Scientist: The target is the sulfate transporter from Mycolicibacterium poriferae, with this sequence: MTDQAAPDVVTIRSRIRQARPPQLEMSVYRRHNAVVLTVRGELDASNTVHLASRILPFASTRHDLVLDLSSMTFVAAGGIQLLMAMAVRFRNESCPWALVTGPQLARVLRLTPHAAALPAVATVTEGISLTAEAGRQSRHIHVAG

The starting minibinder is: MKKISAKEYAKALLKEIDKLEKDPKYKGAQFVAVYNPDDDGNVKELHVYNEDGELIKVVKFKA

Predicted complex (target, then binder):
Amino acid sequence: MTDQAAPDVVTIRSRIRQARPPQLEMSVYRRHNAVVLTVRGELDASNTVHLASRILPFASTRHDLVLDLSSMTFVAAGGIQLLMAMAVRFRNESCPWALVTGPQLARVLRLTPHAAALPAVATVTEGISLTAEAGRQSRHIHVAG
Amino acid sequence: MKKISAKEYAKALLKEIDKLEKDPKYKGAQFVAVYNPDDDGNVKELHVYNEDGELIKVVKFKA
Repeated sequence: MTDQAAPDVVTIRSRIRQARPPQLEMSVYRRHNAVVLTVRGELDASNTVHLASRILPFASTRHDLVLDLSSMTFVAAGGIQLLMAMAVRFRNESCPWALVTGPQLARVLRLTPHAAALPAVATVTEGISLTAEAGRQSRHIHVAG
Repeated sequence: MKKISAKEYAKALLKEIDKLEKDPKYKGAQFVAVYNPDDDGNVKELHVYNEDGELIKVVKFKA
């Protein structure tokens, strides 16, 4: 009975092995004190470690960080878990950051209660403003003392 | 030869971008950090596009 259900088991496994994780492309640019990282492609459990390894080094560069995922075509649950783990790392590095979501990712985050604390904004411009405002508030407090 | 670490690459990228943004030739440029598909530090490049989307510079970082 098993032979009927899987006549091309090797072929199926070969197609899975030949299927590569979706390519992730990351653009980098500077806006004032912010580094904007724009990521394109699909984010799932198969490529979360690779994406994290590319983003996290920027948390220790002493710049504000805007992570722009508005061009992502797909973000699976493993990708959401990655974003939450990175948020912990950015907080530990004292790295001001914002997450730019497109409409689809914003909807997914609203439906994912444990993701509600992410600093999500709709645009890169809002992300830059959010990170800059945190810096201004610290300077105003210092000057008043 | 030793490969460039992810932290070294991030720092080198930002230094090069800062340099290029001061040059009027690169006003409005877009900077793309390129990693190969298995980029555990083997090949890392900065690709620079002008406002028309044309690739105008590639910066290779030594391991």

All structures and binding effects here are inferred by computation, not observed in experiments. What does A10P do in the binder's helix?

Colleague: It ranks lower than the starting design. Neither can be placed reliably on the target, so there are no contacts to compare. Proline lacks a backbone NH and tends to disrupt helices, which may be the cost.

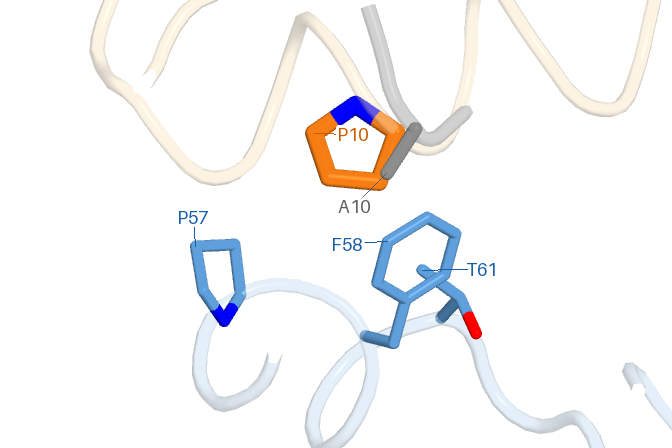
A10P near target P57, F58 and T61, with the old side chain gray, the new one orange and target residues blue. Here and below, any dashes link polar atoms that lie close in one sampled model; the text goes by what most predictions agree on, which may be fewer bonds.

Scientist: What about L14F, a turn further along?

Colleague: This variant underperforms in silico. It swaps leucine for a bulkier aromatic side chain, but the binder's placement remains uncertain, so contacts offer no explanation.

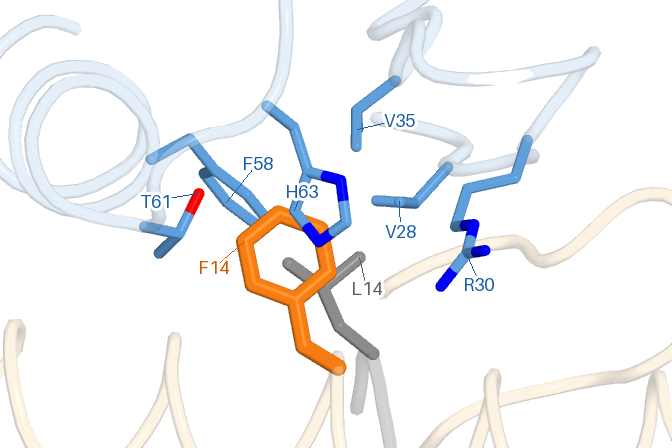
L14F with target V28, R30, V35, F58, T61 and H63.

Scientist: And A10M?

Colleague: It ranks lower, again without a dependable pose. Methionine suits helices, so helix breaking cannot explain both results at binder position 10. Perhaps alanine's small size matters.

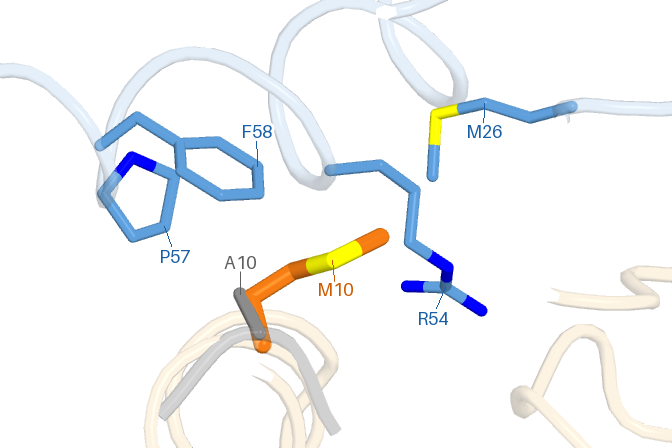
A10M with target M26, R54, P57 and F58, the old binder overlaid on the new pose.

Scientist: How does A33M fare, in the binder's first strand?

Colleague: It outperforms the start in silico and becomes the best design so far. A well-defined pose appears, in which binder M33 makes a backbone hydrogen bond with target M26 and rests against target M26, V28 and F58. The long, flexible side chain probably reaches into a hydrophobic patch that alanine cannot fill, anchoring the two strands side by side.

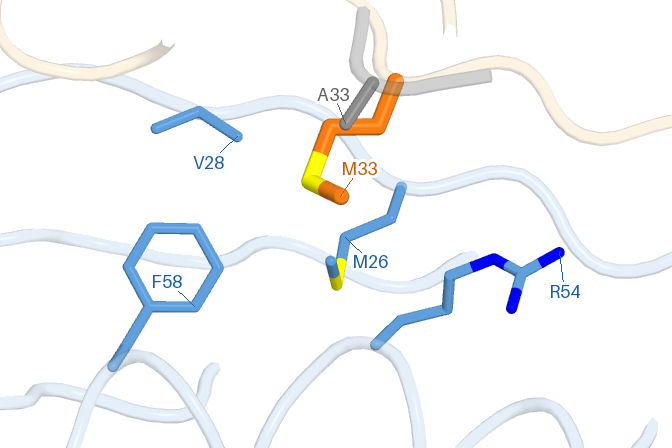
A33M with target M26, V28, R54 and F58, the old binder overlaid on the new pose.

Scientist: Keeping M33, what happens with Y35W on the same strand?

Colleague: The variant ranks lower. Binder Y35 lies against target R54, while tryptophan touches target L24, E25, M26, L51 and R54, and the binder shifts. The larger ring may gain that reach at the expense of the fit elsewhere.

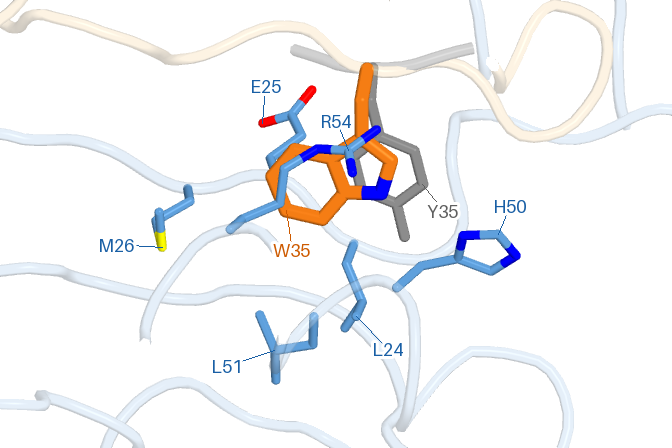
Y35W with target L24, E25, M26, H50, L51 and R54.

Scientist: What about Q30M in that strand, together with E54Q in a loop?

Colleague: The pair underperforms in silico. Binder Q30 hydrogen-bonds to target R17, and binder E54 just grazes target R15, but after the mutations the pose is uncertain. Methionine is a poor hydrogen-bond partner, and glutamine removes a negative charge near an arginine. Either could be responsible.

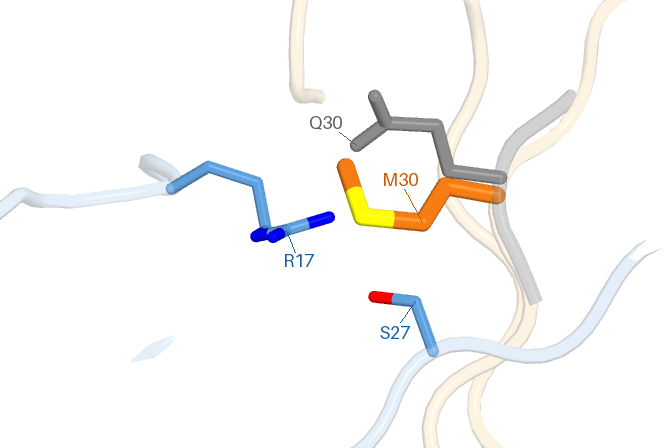
Q30M with target R17 and S27, the variant overlaid on the earlier pose.

Scientist: What does D18R do in the helix?

Colleague: It ranks below the best design so far. Binder D18 forms a salt bridge with target R30. Arginine instead brings a positive charge close to that same residue, and the binder moves. Trading attraction for repulsion is the likely cause.

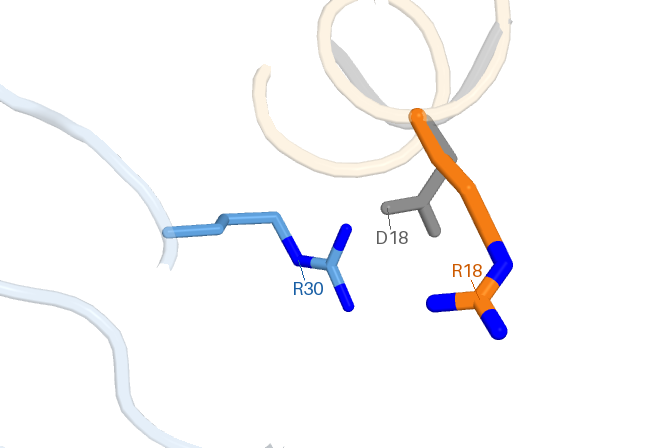
D18R with target R30.

Scientist: How about F31L in the first strand, with D40P in a loop?

Colleague: Together they rank far lower. Binder F31 makes a backbone hydrogen bond with target V28 and also leans on it, while binder D40 has no consistent partner. The variant has no reliable placement. A smaller side chain might loosen the packing, or proline might distort the loop, but this result cannot separate the two.

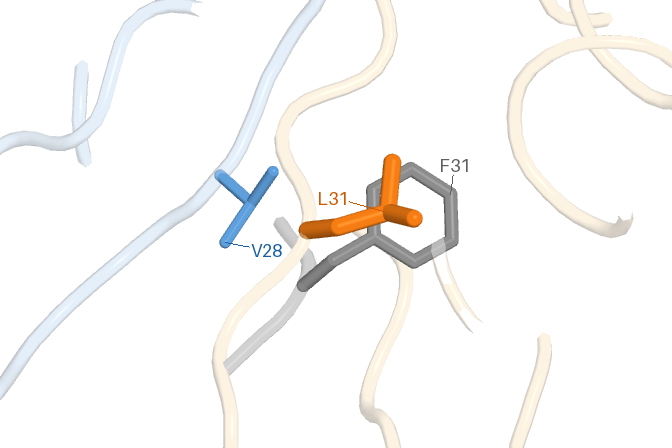
F31L with target V28.

Scientist: And V58W, in the binder's third strand?

Colleague: In silico, it underperforms. Binder V58 makes no lasting contact with the target, yet with tryptophan the pose becomes uncertain. The contacts do not explain why.

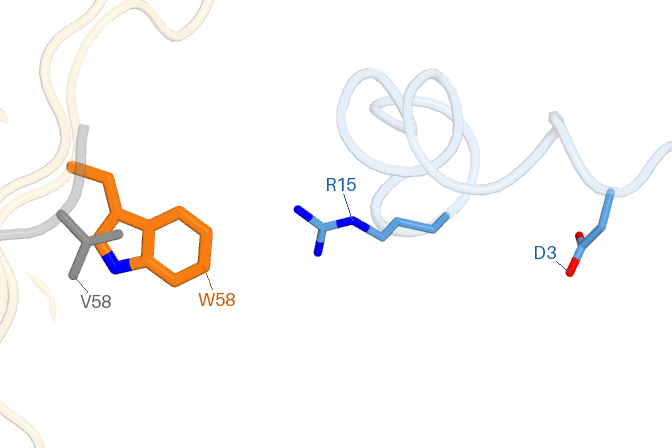
V58W with target D3 and R15.

Scientist: What comes of V32A, in the first strand?

Colleague: A lower ranking. Binder V32 sits against target E25, and with alanine the binder has no clear position. Valine's branched side chain favors strands, so the mutation may sacrifice both packing and strand stability.

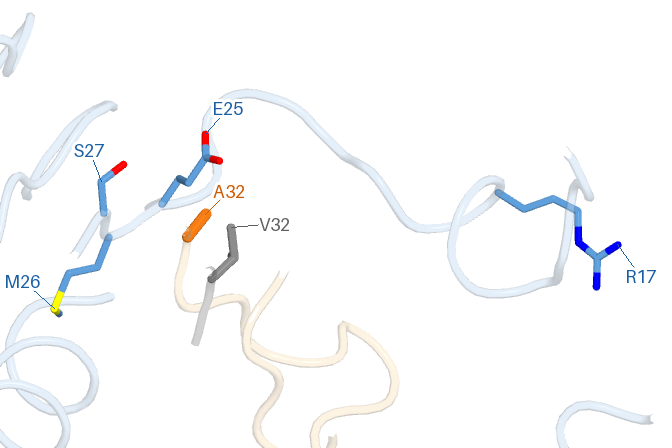
V32A with target R17, E25, M26 and S27.

Scientist: How does K7M do, early in the helix?

Colleague: It outperforms the best design so far by a wide margin in silico, and is carried forward. Both lysine and methionine rest on target S60, so the contacts alone do not account for the gain. Methionine keeps a long side chain but drops the positive charge, which may suit a target surface rich in arginine.

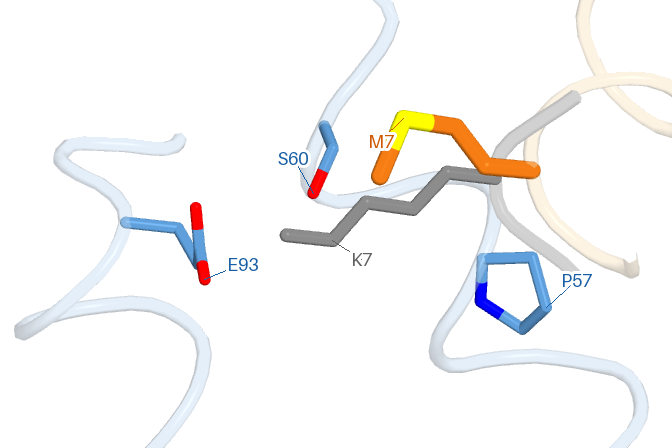
K7M with target P57, S60 and E93.

Scientist: With M7 and M33 in place, what about I17V in the helix plus Y35W?

Colleague: This variant ranks higher, so both mutations stay. Binder I17 packs against target V28, whereas the shorter valine only brushes target V28, Y29 and R30. Binder W35 keeps tyrosine's contact with target R54 and adds target M26. Elsewhere, binder E21 comes to rest on target R30.

Scientist: Why would Y35W fare differently than before?

Colleague: Its surroundings differ. The smaller V17 may let the binder settle in a way that accommodates tryptophan, but M7 is also new since that earlier variant. Neither mutation in the pair can take the credit alone.

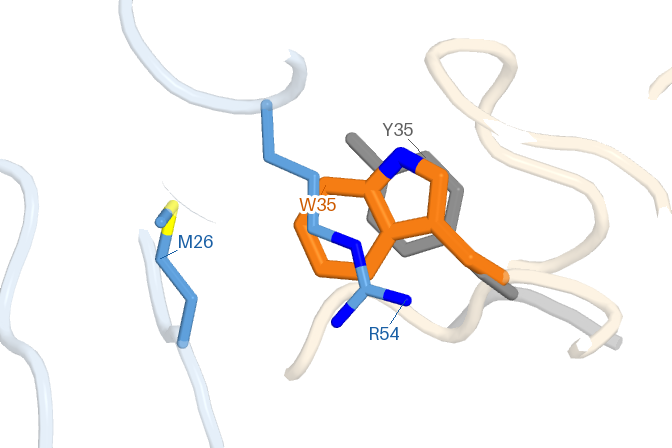
Y35W with target M26 and R54.

Scientist: What if V17I and M33A restore those two original residues?

Colleague: The result ranks far lower, and the pose is no longer dependable. Alanine gives up the reach of binder M33 to target M26, V28 and F58, while isoleucine adds bulk where binder V17 skims target V28, Y29 and R30. The earlier gain from A33M alone makes the loss of methionine the main suspect, though both positions change here.

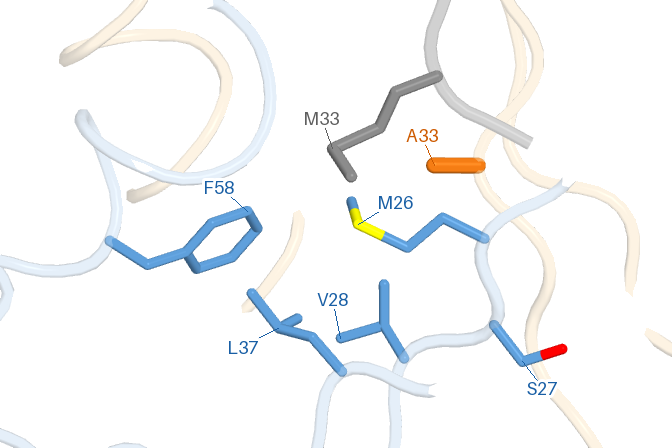
M33A with target M26, S27, V28, L37 and F58.

Scientist: And A6V with D18S, both in the helix?

Colleague: They underperform badly in silico, leaving the placement unresolved. Binder A6 touches target P57, where valine could be too bulky. Binder D18 lies against target R30 and forms a salt bridge that neutral serine cannot replace. Both new residues are also modest helix formers, so the cause is not isolated.

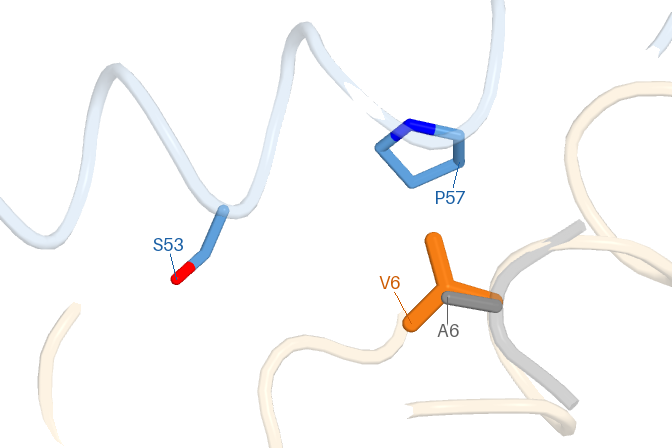
A6V with target S53 and P57, the variant overlaid on the earlier pose.

Scientist: What does F31L do by itself?

Colleague: It ranks far below the best design so far. Binder F31 has a backbone hydrogen bond with target V28, and with leucine no trustworthy pose remains. Leucine can make the same backbone bond, so any effect on it is presumably indirect, perhaps through packing within the binder.

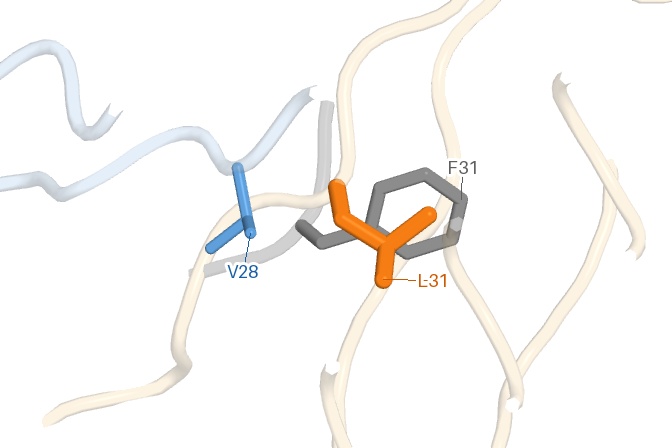
F31L with target V28.

Scientist: And F31L combined with E21Q in the helix?

Colleague: That combination outperforms the best design so far in silico and replaces it. Binder L31 keeps the backbone bond with target V28. Like the glutamate, binder Q21 touches target R30 and hydrogen-bonds to its backbone, but it also reaches target Y29. Binder V17 now sits more firmly against target V28 and R30.

Scientist: Which mutation is responsible?

Colleague: Adding E21Q reverses the outcome of F31L alone, so glutamine matters in this setting. Its neutral amide can both donate and accept hydrogen bonds, which may suit the target's backbone. E21Q is not tested alone, so whether leucine helps or is merely tolerated remains unknown.

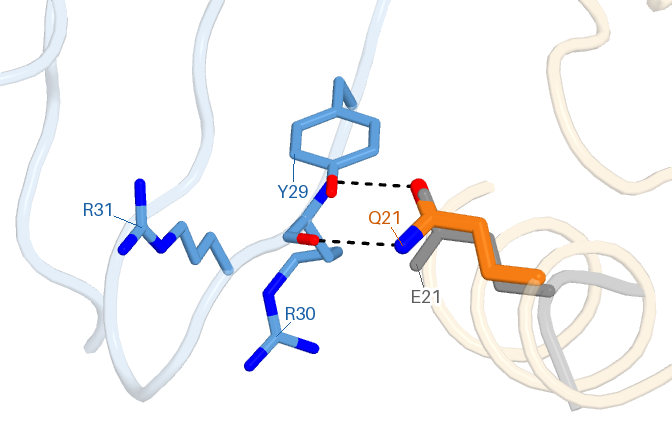
E21Q with target Y29, R30 and R31.

Scientist: Building on that, how do A6E in the helix and I56M in the third strand fare?

Colleague: They rank lower. Binder E6 still touches target P57, as alanine does, and neither residue at binder position 56 engages the target consistently. However, the pose shifts and loses the hydrogen bonds from binder Q30 to target R17 and from binder D40 to target H50. The larger, charged glutamate may nudge the helix, though I56M could also contribute.

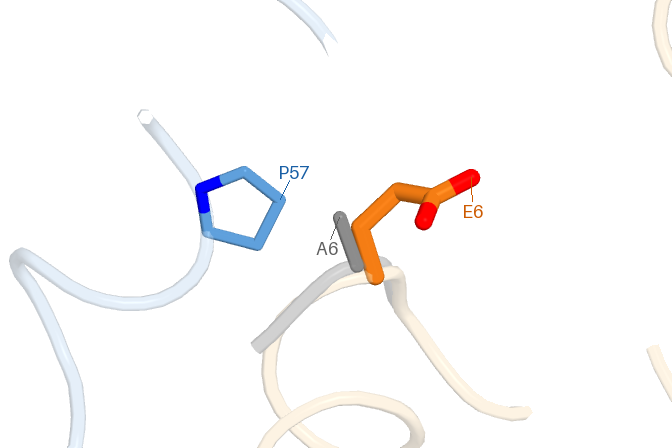
A6E with target P57, the old binder overlaid on the new pose.

Scientist: Which design comes out best overall?

Colleague: The one carrying K7M, I17V, E21Q, F31L, A33M and Y35W. It ranks far higher than the start and has a confidently predicted interface. Its sequence is: MKKISAMEYAKALLKEVDKLQKDPKYKGAQLVMVWNPDDDGNVKELHVYNEDGELIKVVKFKA

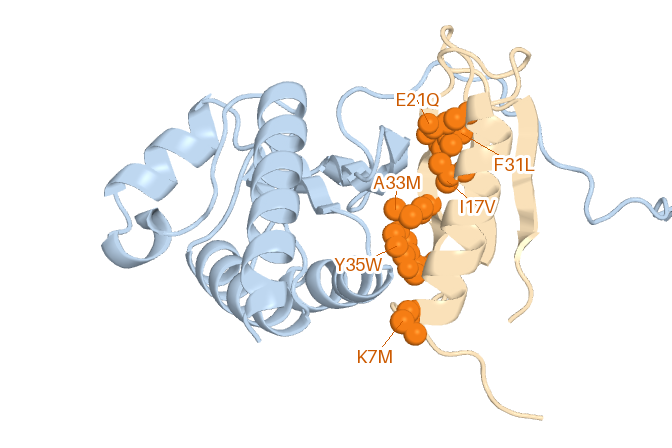
The final complex, with the target pale blue, the binder pale orange and side chains that differ from the start as orange spheres.

Scientist: What does this target want from a binder?

Colleague: The predictions favor a binder strand paired with the target's, through backbone hydrogen bonds from binder positions 31 and 33 to target V28 and M26. Position 33 does best with methionine, a long hydrophobic side chain reaching target M26, V28 and F58. Valine is preferred over alanine at 32, against target E25, and polar Q30 bonds to target R17. Binder W35 covers target M26 and R54, while the loop residue D40 offers a hydrogen bond to target H50 and a salt bridge to target R54.

Alongside, they favor a helix with a mostly nonpolar face: small A6 and A10 by target P57, uncharged M7 on target S60, L13 and L14 against target F58, and V17 on target V28 and R30. Target R30 is also met by acidic D18 and by binder Q21, which bonds to its backbone.

The predictions argue against a positive charge at binder position 18, proline in the helix, and shortening V32 or M33. Extra bulk at 10 or 14 also ranks lower, though only in variants with uncertain poses. W35 and L31 should not be copied in isolation, since each ranks lower when introduced alone and higher only in combination.